# Nanobody variants against an MPN domain-containing protein

The target is an MPN domain-containing protein: MTPTALFVPSAAFATMIGHMYDGYPLEACGLLIGSGQRVDRFVPCTNLSRSARVYTIDPKEHLRAERDADDAGREVIGVVHSHTHSEPYPSPTDVAQAPDPSWHYVIVSLKREAPETRSYRIVDGEISEEPIAVA

The starting nanobody, numbered sequentially along its chain: QLQLVESGGGLVQAGGSLRLSCTASGRTIYMGWFRQGPGKEREFVARIYWASGSTYYADSVKGRFTISRDNAKNTLYLQMNSLKSEDTAVYYCAATLTFVGVEPSYWDSWGKGTRVTVSS

The predicted pose of the binder on its target:
């Protein structure tokens, strides 16, 4: 079976990457709004940890994003964060903090000159990669 | 801080069932249940991501306990079935506004607890 891709609009993808670079060398984060496998937009969020190694989304921004999505008939369907010095792969902390097995866990690595973006599902501690389709 | 008020604890025979409730004073991101048995450290039981209702359970309670919530009433539940003597503990409702692990130190708000005693 071929994994179903996460579809990300080009504008949302560009905003996401820009936000990750704006936080460098600290980890940046934000939320994906959409439905199922389709992203409508990226919501830049504040990383309260102010860290190059962990992230904590500002709870007020998180709750606001959930309310705004619900009011629009949409959902928060995932989270994006950067790894400023490591591969685009979930750390043990990322797995432990995964709130929802139906979410998309997108990681942008800024370790190399060009950004490397991967998306994962995390179900009962098990990590599986899913393709990203940018359009 | 969220105010959390538990209810539903009591004495129950092994094999029996009990339902705990916890009313929250406002919105949160995660809620969960912890328990502390005699002479033991507080341990994770179950958690729920409030928005979606997605759940996660400690291995020791999987298949026997069900965490759920009523969004309209800001109320968290723990349905405990097939109770065993080792389930005897004070059960605590907890909440947090951040992404969490299962360690108590990640949780910002706590109820006062409700005692569950399982007799053989």
């Amino acid at each position: 079976m071929t994994p179903t891709a996460l579809f990300v609009p080009s504008a949302a993808f560009a905003t996401m990457i820009g936000h990750m670079y704006d936080g460098y060398p600290l980890e940046a984060c934000g939320l994906l709004i959409g439905s199922g496998q389709r992203v409508d937009r990226f919501v830049p969020c504040t990383n309260l940890s102010r860290s190059a190694r962990v992230y904590t989304i500002d709870p007020k921004e998180h709750l606001r994003a959930e309310r705004d999505a619900d009011d629009a008939g949409r959902e928060v369907i995932g989270v994006v964060h950067s790894h400023t010095h490591s591969e685009p792969y979930p750390s043990p902390t990322d797995v432990a903090q995964a709130p929802d097995p139906s979410w998309h866990y997108v990681i942008v690595s800024l370790k190399r000159e060009a950004p490397e973006t991967r998306s994962y599902r995390i179900v009962d501690g098990e990590i599986s990669e899913e393709p990203i389709a940018v359009a | 801080q969220l105010q959390l008020v538990e209810s539903g604890g009591g004495l129950v025979q092994a094999g029996g069932s009990l339902r705990l409730s916890c009313t929250a004073s406002g919105r949160t991101i995660y809620m969960g249940w912890f328990r502390q048995g005699p002479g033991k450290e507080r341990e994770f039981v179950a958690r729920i991501y409030w928005a979606s209702g997605s759940t996660y359970y400690a291995d020791s309670v999987k298949g026997r306990f069900t965490i759920s919530r009523d969004n309209a009433k800001n109320t968290l539940y723990l349905q405990m079935n097939s109770l065993k003597s080792e389930d005897t503990a004070v059960y605590y409702c907890a909440a947090t506004l951040t992404f969490v692990g299962v360690e108590p130190s990640y949780w910002d708000s706590w109820g006062k607890g409700t005692r569950v005693t399982v007799s053989s």

Every structure here is predicted, and every effect on binding comes from the model's scoring of the interface, not from measurement.

1. Y106E is superior to the starting design by the score. Tyr106, in the binder's CDR3, has no consistent partner, whereas the glutamate hydrogen-bonds to the target's Gln97. Elsewhere, the binder's Tyr49 comes to rest against target Glu66, and its Ser54 loses a hydrogen bond to target Asp100. A carboxylate is a good acceptor for a glutamine amide, so the gain plausibly comes from putting an idle position to use. This mutant becomes the running best.

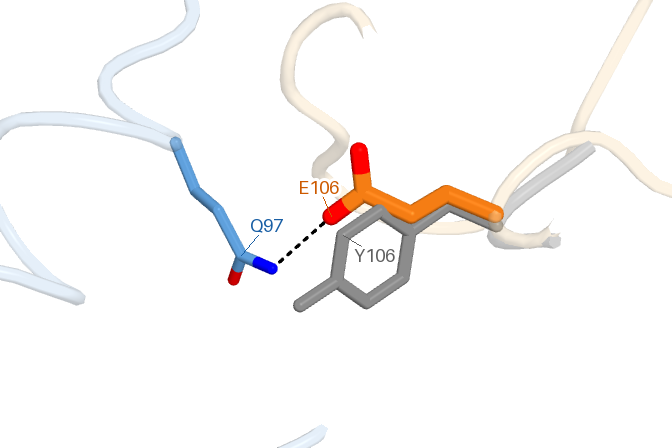
Y106E beside target Gln97, with the old side chain in gray, the new one in orange and the target's residues in blue. Throughout, dashed lines are the polar contacts of just the one model drawn; the description keeps to bonds found in a majority of the models.

2. G101L is far inferior to the running best by the score. The binder's Gly101, also in CDR3, just grazes the target's Ala96 and Gln97, and with leucine there the model cannot place the nanobody reliably. There may be no room for a side chain, or the loop may need a backbone conformation that only glycine adopts easily. Glycine stays.

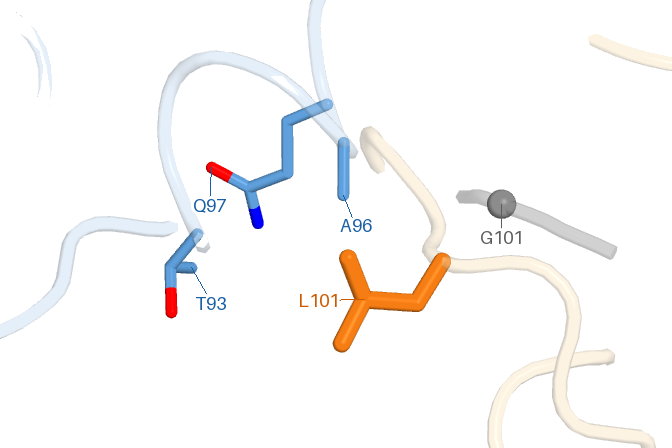
G101L with the target's Thr93, Ala96 and Gln97.

3. By the score, F99L is superior. The binder's Phe99 lies against the target's Tyr55, Ile57, His62, Pro99 and Trp103. Leucine keeps only His62 and Pro99 from that set, and the hydrogen bond from binder Glu106 to target Gln97 also disappears, so the contacts do not explain the gain. Perhaps a smaller aliphatic group settles into this largely hydrophobic patch more easily than a rigid ring. F99L joins Y106E in the running best.

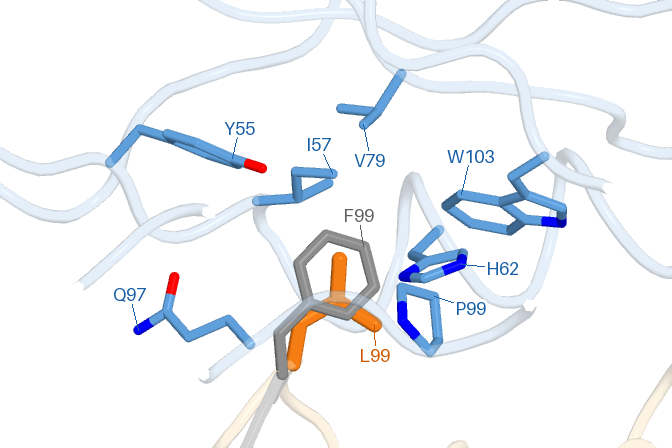
F99L among target residues including Tyr55, Ile57, His62, Pro99 and Trp103.

4. Y30T proves far inferior by the score. In the running best, Tyr30 of CDR1 rests on the target's Pro99 and hydrogen-bonds to the backbone of target Gln97. The threonine mutant has no dependable binding pose. A short side chain that branches at the beta carbon probably cannot reach this target loop, and it may also alter the local backbone of the binder.

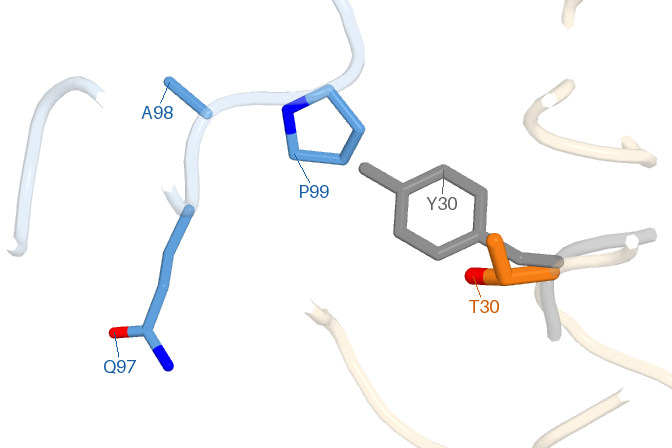
Y30T facing the target's Gln97, Ala98 and Pro99.

5. The A51K mutant is inferior by the score. Ala51, in the binder's CDR2, sits against Glu66 on a target helix. Lysine preserves that contact and adds a salt bridge to target Asp70, while binder Thr98 gains a contact with target Pro59. However, the binder's Tyr49 no longer leans on Glu66. The new charge pair may not repay that loss and the cost of ordering a long side chain, and alanine is retained.

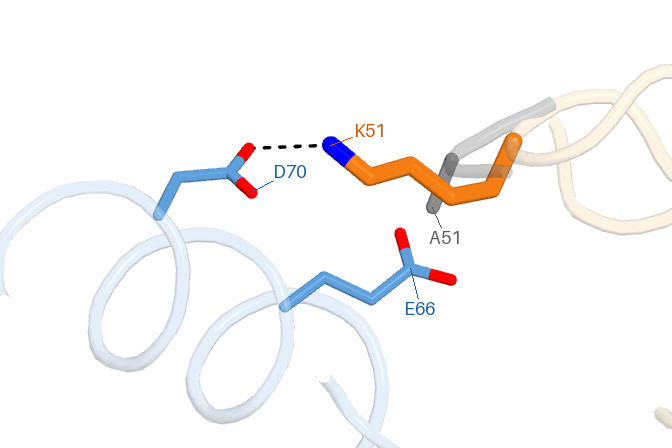
A51K next to the target's Glu66 and Asp70.

6. A51G is inferior by the score, and by a wide margin. Without the methyl group, the position makes only a glancing contact with target Glu66. The binder's Tyr30 and Arg47 lose their hydrogen bonds to the target backbone at Gln97 and Ala98, and its Tyr49 trades packing against target Pro99 for Asp100. A new salt bridge from binder Arg27 to target Asp70 does not make up the difference. Such scattered changes suggest that alanine helps seat the nanobody, being small enough to fit yet less flexible than glycine.

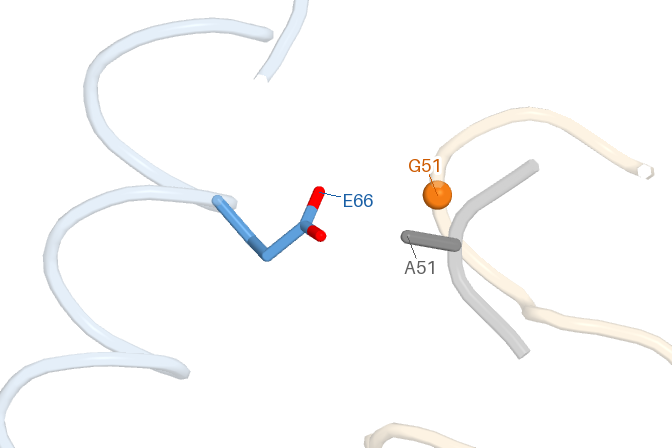
A51G alongside target Glu66.

7. With Y30V, the design is far inferior by the score. The replacement removes the ring that covers target Pro99, along with any side-chain means of bonding to the backbone of target Gln97, and no trustworthy complex emerges. Valine has nearly the shape of threonine but no hydroxyl, so their shared result points to the short, branched shape more than to polarity.

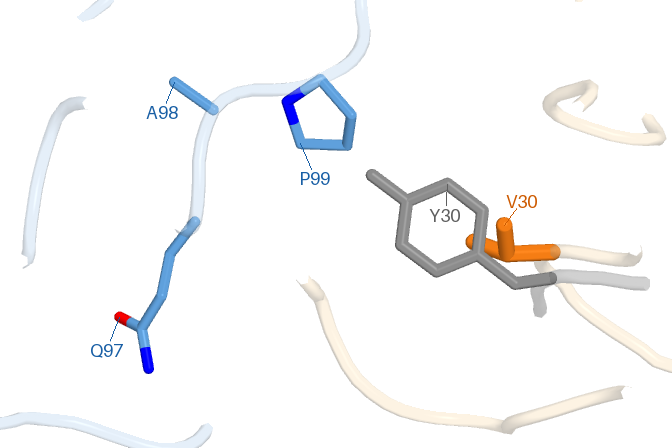
Y30V with target residues Gln97, Ala98 and Pro99.

8. Y30H comes out inferior by the score. Histidine still lies against the target's Pro99 but gives up tyrosine's hydrogen bond to the backbone of target Gln97, while the binder's Glu106 regains its own bond to that glutamine. Keeping the proline contact may be why the penalty is milder than with threonine or valine, although the smaller, more polar ring seems an imperfect substitute. The running best is unchanged.

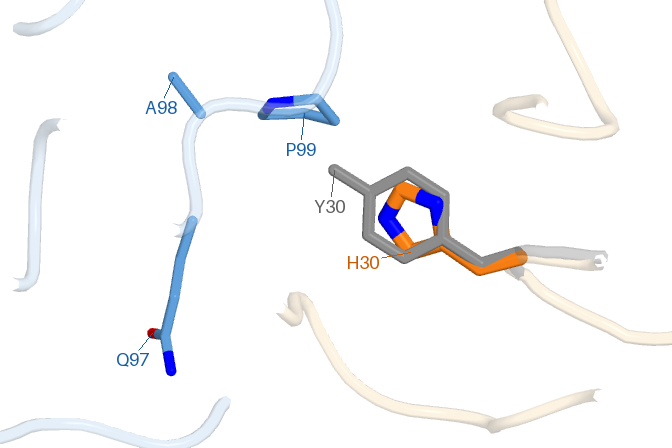
Y30H near the target's Gln97, Ala98 and Pro99.

9. G101E is far inferior by the score. In place of glycine's light touch on the target's Ala96 and Gln97, the prediction offers no settled arrangement of the two proteins. A flexible, charged side chain thus fares much like the hydrophobic leucine, which suggests that the trouble lies in giving up glycine.

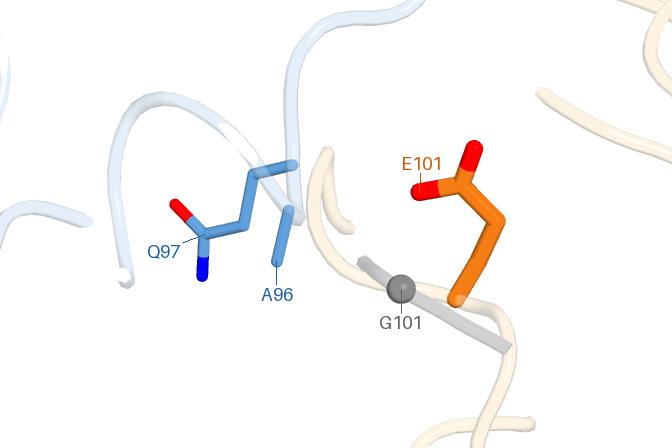
G101E laid onto the earlier design's pose, with target Ala96 and Gln97.

10. By the score, Y30R is greatly inferior. Arginine has the length and the donor groups that might replace tyrosine's contacts with target Pro99 and the Gln97 backbone, yet the model finds no convincing way to dock the mutant. Reach alone is apparently insufficient, and a charged group may be costly to desolvate beside the proline.

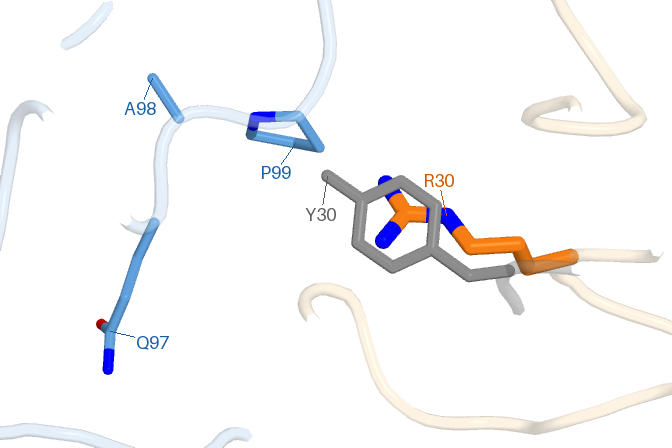
Y30R opposite target Gln97, Ala98 and Pro99.

11. The replacement G101D is far inferior by the score. Aspartate is shorter than glutamate and relatively tolerant of unusual backbone angles, but it too leaves the pose uncertain. Glycine's faint contact with target Ala96 and Gln97 probably understates its role, whether that is allowing a close approach or shaping CDR3.

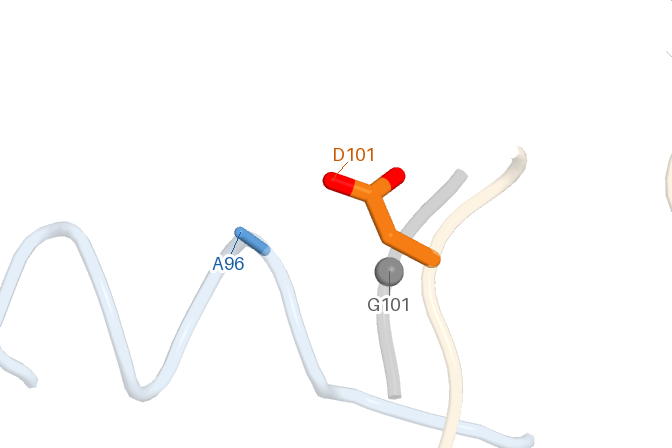
G101D beside the target's Ala96.

12. R47L gives a mutant that is far inferior by the score. The binder's Arg47, at the foot of CDR2, hydrogen-bonds to the backbone of target Ala98. Leucine is shorter and has no side-chain donor to offer a carbonyl oxygen, and the complex is no longer predicted with confidence. The arginine is likely an anchor on this target loop, and it stays.

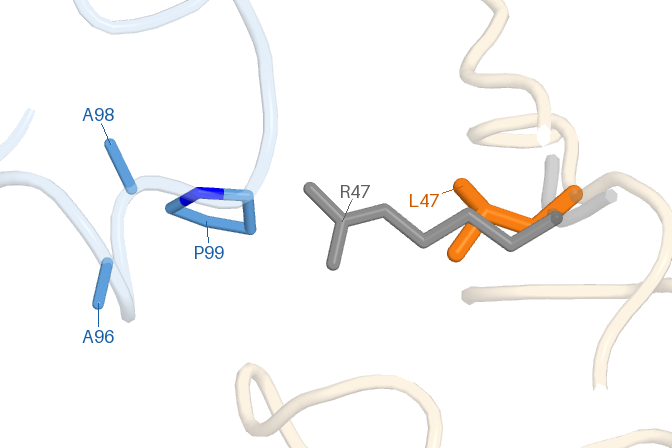
R47L with the target's Ala96, Ala98 and Pro99.

13. S54I is inferior by the score, by a large amount. Ser54 in the binder's CDR2 nestles against the target's Asp100, whereas the isoleucine mutant cannot be positioned reliably. A bulky hydrocarbon could crowd the aspartate and screen it from water without supplying a polar partner in return.

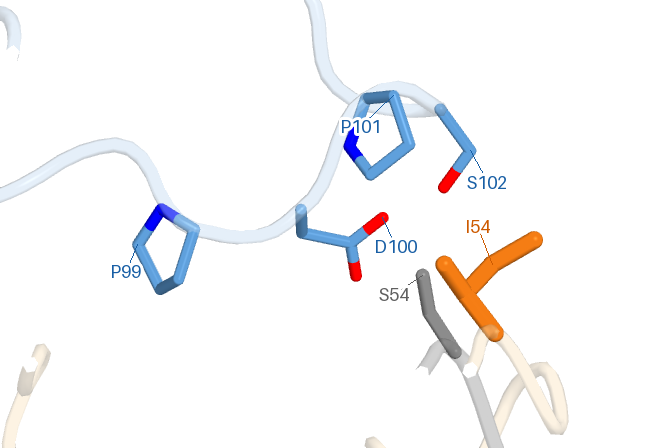
S54I beside the target stretch from Pro99 to Ser102, including Asp100.

14. T98N is far inferior by the score. The binder's Thr98, in CDR3, fits against target Thr56, which asparagine hardly reaches. Binder Leu99 also loses contact with target His62, and binder Tyr30 loses its bond to the backbone of target Gln97, although binder Ser54 recovers its hydrogen bond to target Asp100. Threonine's branched side chain may both provide local packing and hold the neighboring leucine in position.

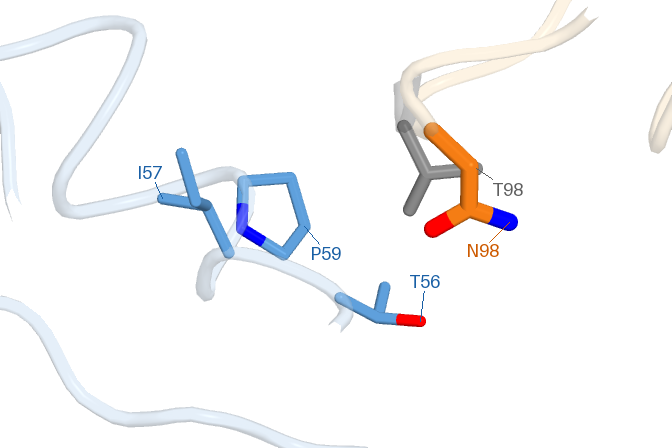
T98N with target residues Thr56, Ile57 and Pro59.

15. Y30M is far superior by the score. Methionine gives up tyrosine's hydrogen bond to the backbone of target Gln97 and only brushes target Pro99, while the binder's Glu106 bonds to Gln97 again. That bond also returns in the inferior histidine mutant, so the contacts alone do not account for the gain. One reading is that the site suits a long, uncharged, flexible side chain, a combination that tyrosine, histidine, threonine, valine and arginine all lack. Y30M is carried forward with F99L and Y106E.

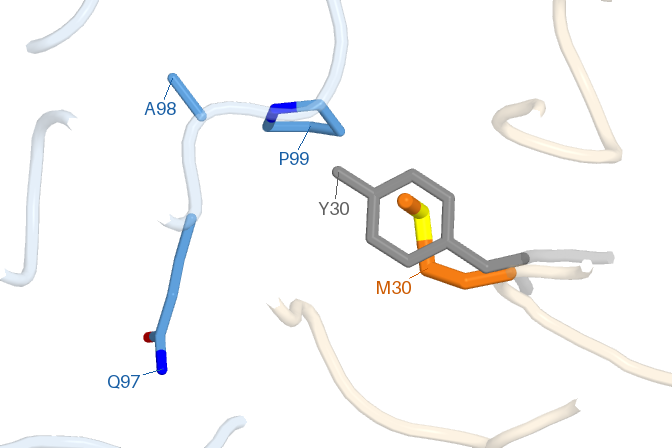
Y30M facing target Gln97, Ala98 and Pro99.

16. Against the new running best, I29Y is far inferior by the score. The binder's Ile29, in CDR1, presses on His62 and Leu63 of the target helix, and with tyrosine the model yields no reliable complex. A compact aliphatic group presumably matches this helical surface better than a long ring tipped with a hydroxyl.

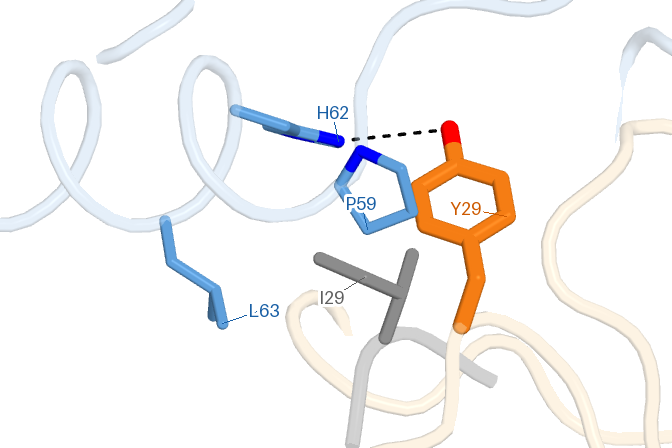
I29Y with the target's Pro59, His62 and Leu63.

17. S54R turns out far inferior by the score. Arginine keeps serine's contact with the target's Asp100 and adds a salt bridge to it, so the contacts give no evident reason for the drop. Taken with isoleucine, the result suggests that this binder position has little tolerance for bulk, even when the charge is complementary. Serine is kept.

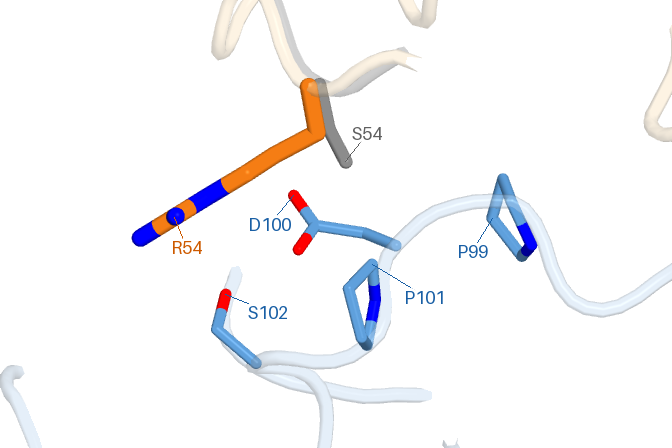
S54R near the target's Pro99, Asp100, Pro101 and Ser102.

The best design overall is Y30M/F99L/Y106E, which is far superior to the start by the score and has a confidently predicted interface.

Its sequence is: QLQLVESGGGLVQAGGSLRLSCTASGRTIMMGWFRQGPGKEREFVARIYWASGSTYYADSVKGRFTISRDNAKNTLYLQMNSLKSEDTAVYYCAATLTLVGVEPSEWDSWGKGTRVTVSS

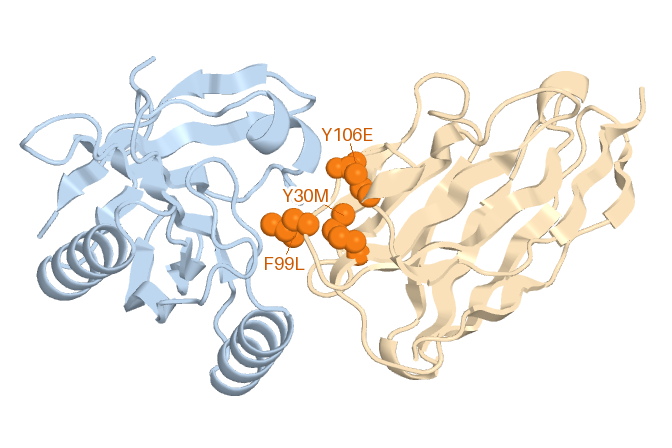
The whole final complex, with the target in pale blue, the binder in pale orange and the side chains of Y30M/F99L/Y106E as orange spheres.

The predictions favor a binder that meets two parts of this target with different chemistry. The helix bearing Pro59, His62, Leu63 and Glu66 takes mostly compact, nonpolar groups: binder Leu97 on Pro59, Ile29 on His62 and Leu63, and Ala51 on Glu66, with binder Arg27 also lying against Leu63. The binder's Tyr49 hydrogen-bonds to His62 and Glu66 and spans across to target Pro99 and Trp103. Beside the helix, binder Thr98 covers target Thr56, and at binder position 99 leucine is preferred to phenylalanine.

The target segment from Ala96 to Asp100 calls mainly for polar partners. In the final model, binder Arg47 bonds to the backbone of Ala96 and Ala98, Glu106 to Gln97 and Ser52 to Asp100, with the small Ser54 alongside. Methionine is the best of the residues tried at binder position 30, next to target Pro99. The roles of binder Arg27, Tyr49, Ser52 and Leu97 rest on modelled contacts alone, since none is varied.

On the binder, the predictions argue against replacing Gly101, removing the donor at 47, adding bulk at 29 or 54, and putting a short branched residue or arginine at 30. They also disfavor glycine or lysine at 51 and asparagine at 98. Neither replacement that forms its own salt bridge improves predicted binding, so fit appears to matter more here than added charge pairs.